# Editing a nanobody against a Bacteroidales nuclear pore complex subunit

The target was a protein annotated as a nuclear pore complex subunit from a Bacteroidales bacterium.

Target sequence, possibly a single domain: MSAMIEPLVIQATHDCPDVILNKEMNCLEISGKALPENPKEFFNPIVDWIKEYAKEPNDETIISFKMEYINSASQKKIHDIILICKEIHERNNPVYIDWYYHPDDDGMKEEGETLSDLVKIPFRFFIY

Starting nanobody, numbered sequentially like the target: EVQLVESGGGLVQPGGSLRLSCAASGRPLIYSDTGWYRQAPGKGRELVAGIKRNDGSTGYADSVKGRFTISRDNAKNTLYLQMNSLRPEDTAVYYCAFPMGPRSLSNVDNLDYWGQGTLVTVSS

Modelled complex:
């Protein structure tokens, strides 16, 4: 049996999102506000986790983004995460990006649409 | 695919007891603050009891304090509501629910995942 990667769980703060990455439970969620003081320090473990997950992904990958706010540096890191999901999709493994936005937040909706157009993998859009 | 399945409802006489269960699948309950809600006929949904993900601290609506106990079994991924000294005004459909992310249980609009509910009827 190949080793199962350990869950990565980061509790939200005022400046950093909640992160739940659990392969066994098929639970991949990032939610809240993303404006960390050091974006590389915050996101690099997340990117590394997703790279390792992508070597042996679950039968279906759904990653959810329920963001209140994303600063520019965090947008780039979220794009990197979604590009790794694209690699899974290109190997004919089902992938969905679930993108949540408030009805009044045109900017967040446009961010998801831009990423969807750039990366060209399935996005599903939800109001919350 | 997150699913929440409530069970344990039924008909009970005043003063009786019931234990409700909420079996969760597709997501560990320990990752969210989680609550029991109820909806009486003609009324909105209200928070009855909540349990925090981190320390397991609990909170209750004033109308049920001392009579109801919320608990969580992390190994079974199941939320419970022990209801004692039941009264006719406790008659409602009971739901378990939680938000995605760090949002308050007190605002029902924050809750992203809901079960289908289990009916509790307190009647002689």
């Amino acid at each position: 049996m190949s080793a199962m990667i350990e869950p990565l769980v980061i509790q939200a703060t005022h400046d950093c999102p909640d992160v739940i990455l659990n392969k066994e439970m098929n639970c991949l969620e990032i939610s809240g506000k993303a404006l960390p003081e050091n974006p590389k320090e915050f996101f690099n473990p997340i990117v590394d986790w997703i790279k390792e997950y992508a070597k042996e992904p679950n039968d279906e990958t759904i990653i959810s983004f329920k963001m209140e706010y994303i600063n520019s540096a965090s947008q780039k890191k979220i794009h990197d995460i979604i590009l790794i999901c694209k690699e899974i999709h290109e190997r004919n493994n089902p992938v969905y990006i679930d993108w949540y936005y408030h009805p009044d937040d045109d900017g967040m909706k446009e961010e998801g649409e831009t990423l969807s157009d750039l990366v060209k993998i399935p996005f599903r859009f939800f109001i919350y | 695919e997150v699913q929440l399945v409530e069970s344990g409802g039924g008909l009970v006489q005043p003063g009786g007891s019931l234990r409700l269960s909420c079996a969760a699948s597709g997501r560990p309950l320990i990752y969210s603050d989680t609550g029991w809600y109820r909806q009486a006929p003609g009324k909105g949904r209200e928070l009855v009891a909540g349990i925090k993900r981190n320390d397991g601290s609990t909170g209750y609506a004033d109308s049920v304090k001392g009579r109801f106990t919320i608990s969580r079994d992390n190994a079974k991924n199941t939320l419970y509501l022990q209801m004692n000294s039941l009264r006719p005004e406790d008659t409602a459909v009971y739901y378990c629910a939680f938000p995605m992310g760090p949002r308050s249980l007190s605002n029902v609009d924050n809750l992203d995942y809901w079960g289908q509910g289990t009916l509790v009827t307190v009647s002689s």

Every structure and every effect on binding described here came from computation, and none was measured in an experiment.

## Design 1: P28F and Y113N

This design replaced the nanobody's Pro28 in CDR1 with phenylalanine and Tyr113 in CDR3 with asparagine. The starting nanobody, as the running best, had no reliable placement on the target, so neither old residue had known contacts.

The pair came out behind in the prediction and was dropped. Its placement was also uncertain, and neither edit could be singled out as the cause.

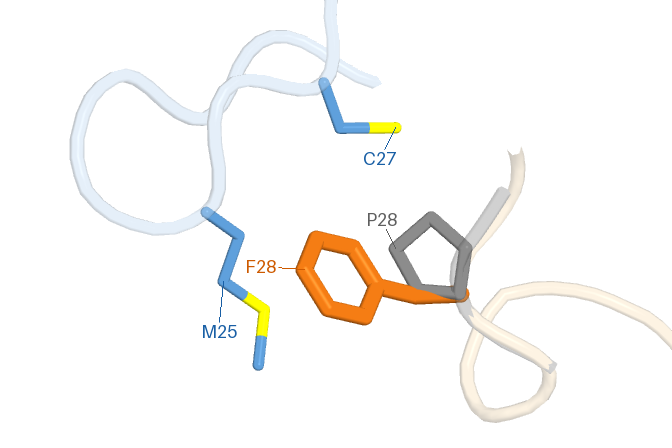
P28F near target Met25 and Cys27, with the old binder laid onto the new pose, the old side chain in gray, the new in orange and target residues in blue. Throughout, dashed lines are the polar contacts of just the one model drawn; only those that persist from model to model count as bonds in the text.

## Design 2: R27Y

In CDR1, the positively charged Arg27 became a neutral, aromatic tyrosine. The arginine had no established partner on the target.

The edit was predicted to weaken binding, so arginine stayed. Losing the charge may have mattered, but the model gave no dependable pose in which to check that idea.

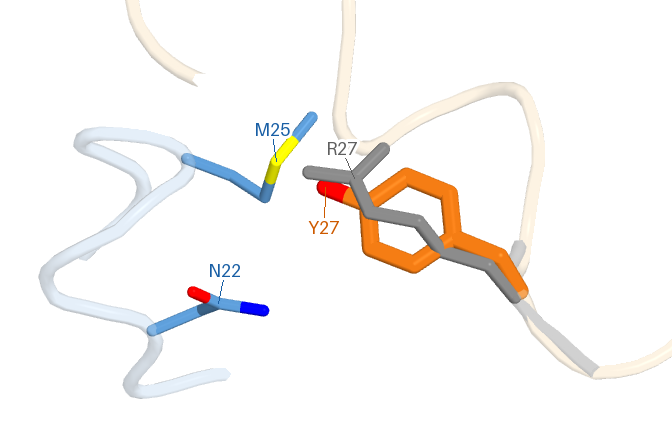
R27Y near target Asn22 and Met25, with the old binder laid onto the new pose.

## Design 3: G26R and N54G

Gly26 in CDR1 gained a long, charged side chain as arginine, while Asn54 in CDR2 lost its side chain as glycine. Neither original residue could be assigned a contact.

Predicted binding was essentially unchanged, and the starting nanobody remained the running best. The pose was still unresolved. Both edits could have been neutral, or their effects could have cancelled.

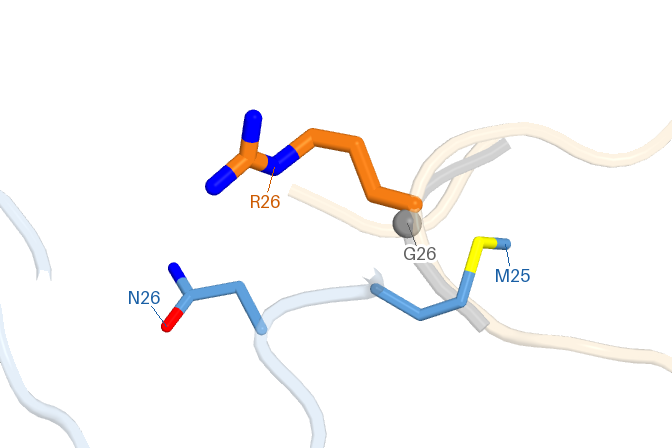
G26R near target Met25 and Asn26.

## Design 4: N54D and D112R

Here Asn54 in CDR2 became a negatively charged aspartate, and Asp112 in CDR3 switched from negative to positive as arginine. What the old residues touched was unknown.

This combination came out behind the running best in the prediction and was set aside. With no trustworthy pose, the loss could not be traced to either change in charge.

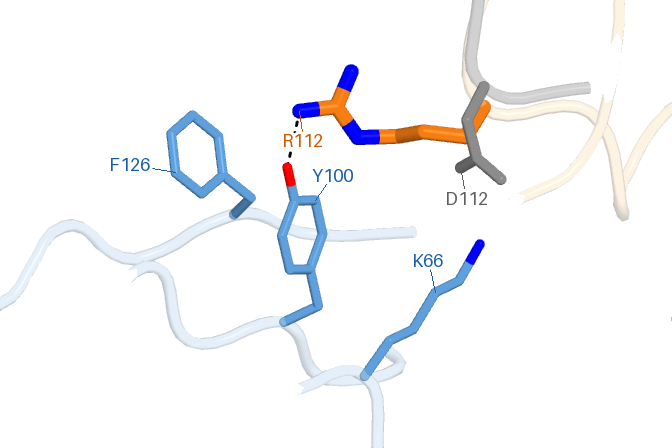
D112R near target Lys66, Tyr100 and Phe126.

## Design 5: Y31M

Tyr31 in CDR1, whose contacts were likewise undefined, became methionine. This traded a rigid ring and its hydroxyl for a flexible, nonpolar chain.

The prediction pointed to weaker binding, and tyrosine was retained. The ring or the hydroxyl might have been useful, although the variant's position on the target was too uncertain to say.

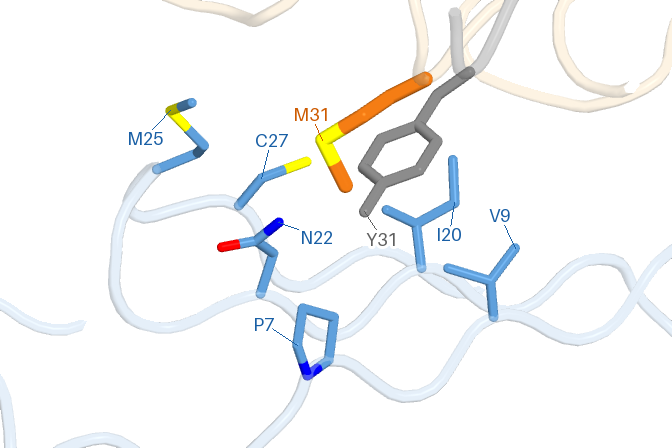
Y31M with nearby target residues including Val9, Ile20, Asn22 and Cys27.

## Design 6: G101K

Lysine replaced Gly101 in CDR3, adding bulk and positive charge to a residue with no known contacts.

The design fell behind in the prediction and was not kept. It still lacked a settled pose. Glycine takes little room and allows unusual backbone angles, and the loop may have depended on either property.

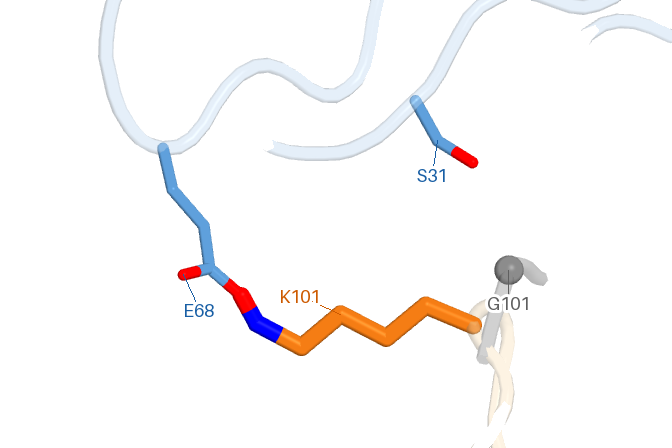
G101K near target Ser31 and Glu68.

## Design 7: R27Y and Y31M

The two CDR1 edits previously tried alone were combined, again on the starting nanobody, where Arg27 and Tyr31 had no defined partners.

Together they were predicted to weaken binding, as each had separately. Neither made up for the other, no convincing pose emerged, and the running best stood.

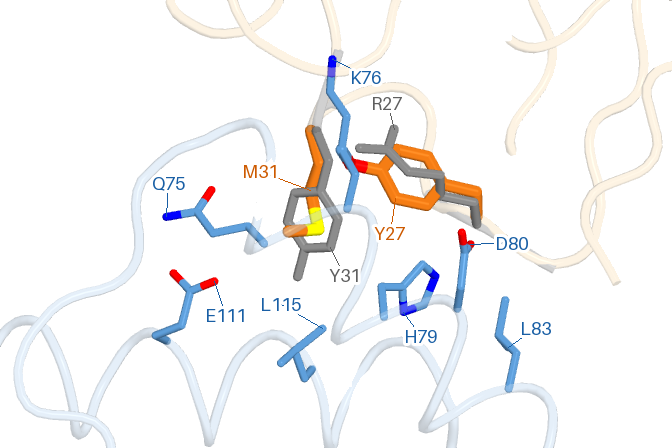
Y31M and R27Y with target residues including Lys76, His79, Asp80 and Leu83, and the old binder laid onto the new pose.

## Design 8: M100Y

The nanobody's Met100 in CDR3 became the broader, stiffer tyrosine. No contacts could be attributed to the methionine.

Tyrosine came out behind in the prediction and was discarded. The complex remained too poorly defined to offer a structural reason.

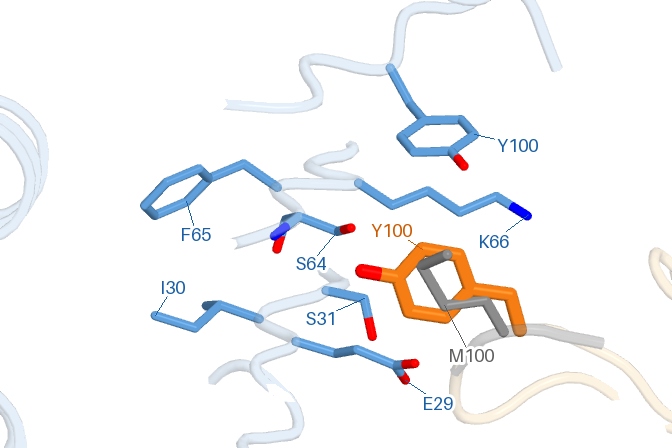
M100Y with nearby target residues including Glu29, Ser64, Lys66 and Tyr100.

## Design 9: R103W

Arg103 in CDR3, also without an identifiable partner, became tryptophan, exchanging a flexible cation for a large, flat ring system.

This edit was predicted to strengthen binding greatly, and the design became the running best. The nanobody now had a well-defined pose, with Trp103 resting against the target's Ser31, Gly32, Lys66 and Tyr128.

Those neighbors suggested why. Serine and glycine leave room for a broad ring to approach the backbone, while tyrosine and the hydrocarbon stem of lysine offer nonpolar surface. Arginine would also have brought a like charge close to Lys66. Tryptophan probably supplied the anchor that the nanobody had lacked.

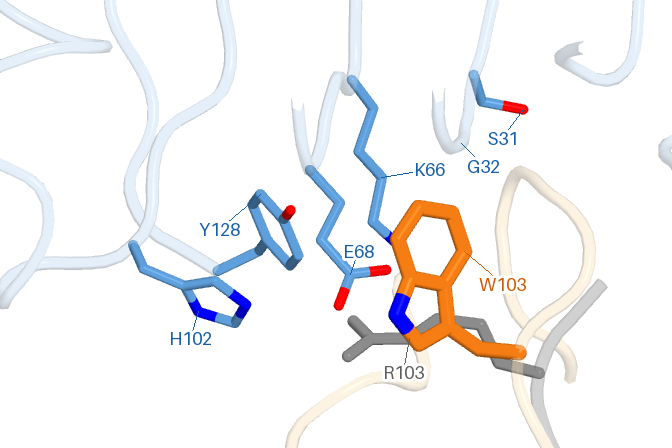
R103W among target residues including Ser31, Gly32, Lys66 and Tyr128.

## Design 10: N107D

With Trp103 carried forward, Asn107 in CDR3 became aspartate, which is similar in shape but negatively charged. The asparagine made no consistent contact with the target.

The prediction showed about the same binding, and the edit was not adopted. Asp107 did not engage the target either, so its charge probably had little to act on.

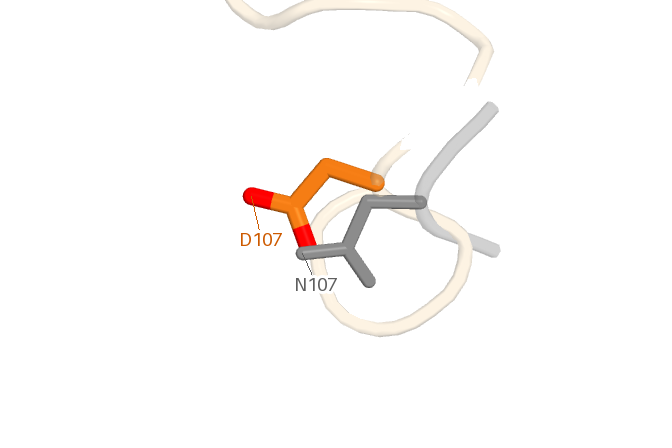
N107D, with no target residue close enough to be drawn.

## Design 11: Y31F

This edit removed only the hydroxyl from Tyr31 in CDR1. In the running best, that tyrosine lay against the target's Val9, Ile20 and Cys27 and formed a hydrogen bond with Asn22.

Phenylalanine was predicted to weaken binding, so tyrosine stayed. Phe31 still touched Ile20 and Cys27 and sat against Asn22, but the hydrogen bond and the Val9 contact were gone. The site seemed to favor a ring with a polar tip, consistent with methionine's earlier result.

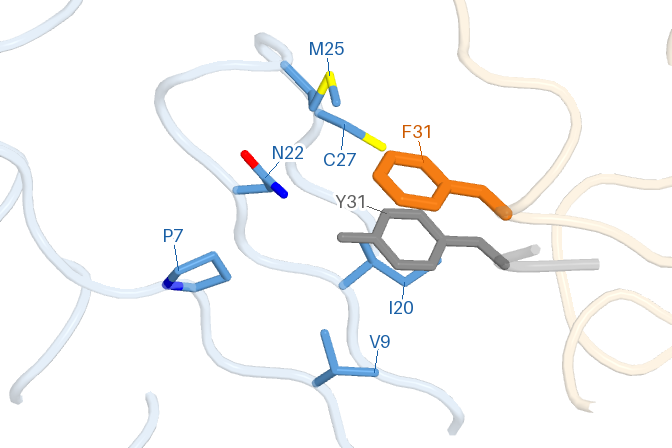
Y31F with nearby target residues including Val9, Ile20, Asn22 and Cys27.

## Design 12: R27D

The nanobody's Arg27 in CDR1 became aspartate, shortening the side chain and reversing its charge. The arginine leaned on the target's Cys27 and made a salt bridge with Glu29.

The design came out far behind in the prediction, no longer had a reliable pose, and was dropped. Aspartate could not replace the salt bridge and would likely have been repelled by Glu29. A need for positive charge here would also fit the earlier result with tyrosine.

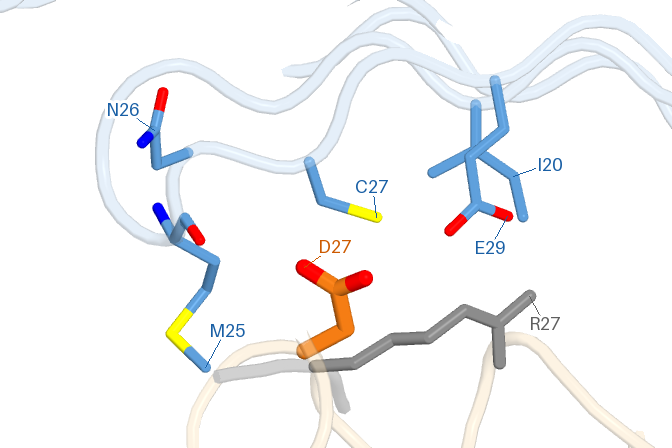
R27D laid onto the earlier design's pose, near target residues including Met25, Cys27 and Glu29.

## Design 13: G101Q

Glutamine, polar but uncharged, replaced Gly101 in CDR3. The glycine made only glancing contact with the target's Asp18 and Ser31.

Predicted binding weakened sharply and the pose became uncertain, so glycine was kept. Since both lysine and glutamine had fared worse, size or backbone freedom was a likelier explanation than charge. A side chain here may have crowded the target or distorted the loop leading to Trp103. Light contact did not mean that the position was free to change.

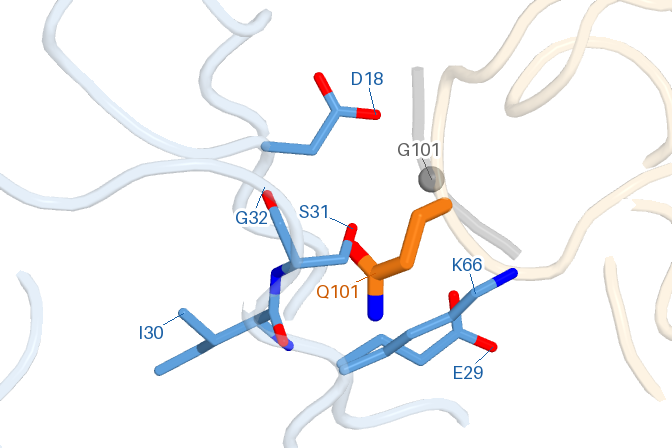
G101Q laid onto the earlier design's pose, near target residues including Asp18, Glu29, Ser31 and Lys66.

## Design 14: Y113K

Tyr113 in CDR3, which only grazed the target's Glu29, became a positively charged lysine.

The design came out behind in the prediction and was not carried forward. Despite the opposite charges, Lys113 made no lasting contact with Glu29 or any other target residue. The backbone hydrogen bond from the nanobody's Asn110 to the target's Lys66 also disappeared. That loss at a distance suggested that the aromatic ring had helped hold CDR3 in shape.

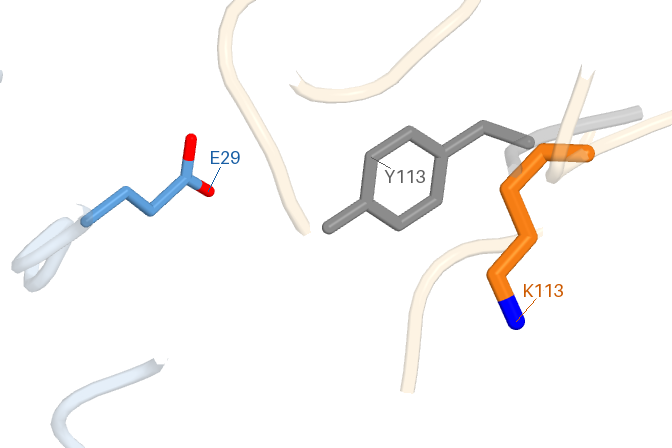
Y113K with target Glu29.

## Design 15: Y113W

The same Tyr113, with its marginal contact to the target's Glu29, was changed to the larger aromatic tryptophan.

This edit was predicted to strengthen binding, and it joined Trp103 in the running best. Trp113 merely brushed Glu29, as tyrosine had, so direct contacts did not explain the gain. Better support for the loop was one possibility, compatible with the poorer results for lysine and for the pair of edits that included asparagine.

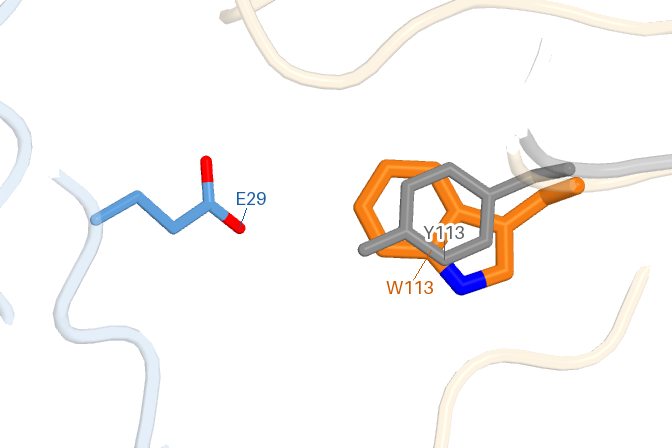
Y113W with target Glu29.

## Design 16: Y31W

Tryptophan next replaced Tyr31 in CDR1, which fitted against the target's Val9, Ile20 and Cys27 and hydrogen-bonded to Asn22.

The prediction put this design far behind the running best, and the edit was rejected. The nanobody lost its defined placement. The double ring may have been too bulky, and it had no hydroxyl to offer Asn22. Taken with methionine and phenylalanine, this suggested that both the shape and the polar group of tyrosine mattered.

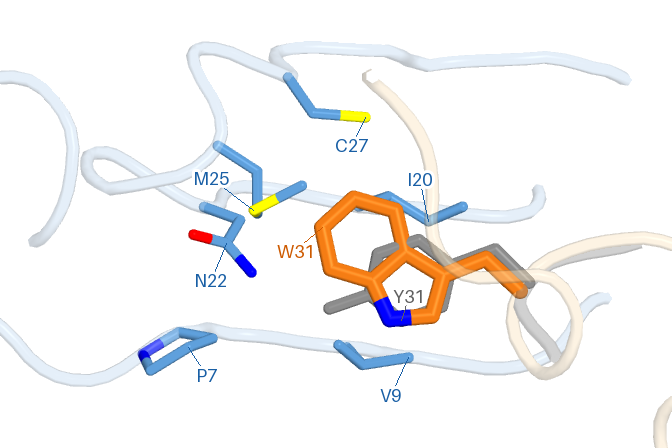
Y31W laid onto the earlier design's pose, near target residues including Val9, Ile20, Asn22 and Cys27.

## Design 17: D109T and N110S

Two neighbors in CDR3 changed together, Asp109 to threonine and Asn110 to serine. Asp109 lightly touched the target's Tyr128, and Asn110 made a backbone hydrogen bond to Lys66.

The pair came out ahead in the prediction and became the running best. Thr109 kept the faint contact with Tyr128 and Ser110 kept the hydrogen bond, which needs no particular side chain. These unchanged contacts left the gain unexplained, and neither edit could be credited alone.

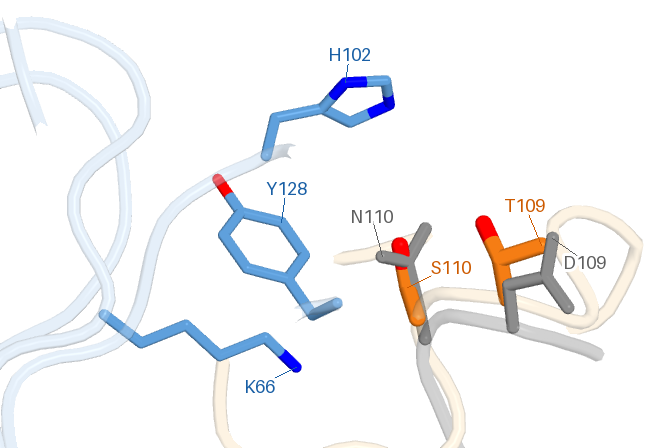
D109T and N110S near target Lys66, His102 and Tyr128.

## The final design

Design 17 was the best overall, carrying R103W, D109T, N110S and Y113W, all in CDR3. It had a confidently modelled interface and came out far ahead of the starting nanobody in the prediction.

Final sequence: EVQLVESGGGLVQPGGSLRLSCAASGRPLIYSDTGWYRQAPGKGRELVAGIKRNDGSTGYADSVKGRFTISRDNAKNTLYLQMNSLRPEDTAVYYCAFPMGPWSLSNVTSLDWWGQGTLVTVSS

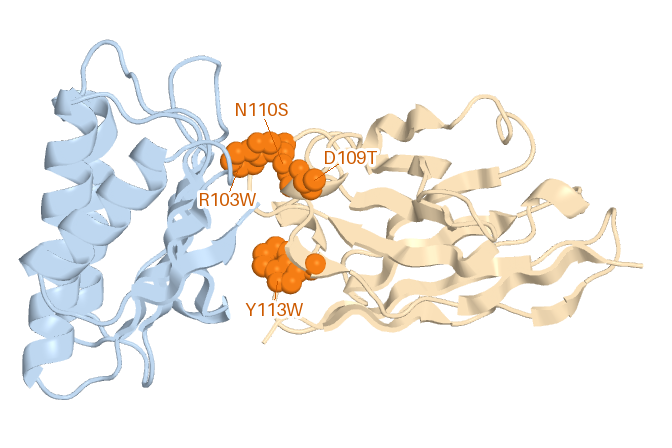
The whole final complex, with the target in pale blue, the nanobody in pale orange and side chains that differ from the start as orange spheres.

## What this target wants from a binder

The predictions favored a binder that covered the target's strands and adjoining loops, anchored by tryptophan at nanobody position 103 against target Ser31, Gly32, Lys66 and Tyr128. Beside that anchor they favored glycine at 101, with Pro102 lying over target Ala12, Asp18, Ser31 and Gly32. The nanobody's flexible Met100 spanned target Glu29, Ser64, Lys66 and Tyr100.

Target Lys66 was central to the modelled interface, forming hydrogen bonds with the backbone of the nanobody's Met100 and Ser110 and a salt bridge with its Asp112. The predictions also preferred tryptophan at 113 and the threonine and serine pair at 109 and 110, for reasons the contacts did not reveal.

In CDR1, they favored a long, positive side chain at 27 to pair with target Glu29, and tyrosine at 31 to cover Ile20 and Cys27 while hydrogen-bonding to Asn22. The nanobody's Pro28 met target Met25, and in CDR2 its Arg53 formed a salt bridge with Asp18 and its Asn54 a hydrogen bond with Gln11, though none of these was tested alone.

The predictions argued most strongly against a negative charge at 27, added bulk at 31 and a long side chain at 101. They also discouraged removing the Tyr31 hydroxyl or giving up the aromatic ring at 113.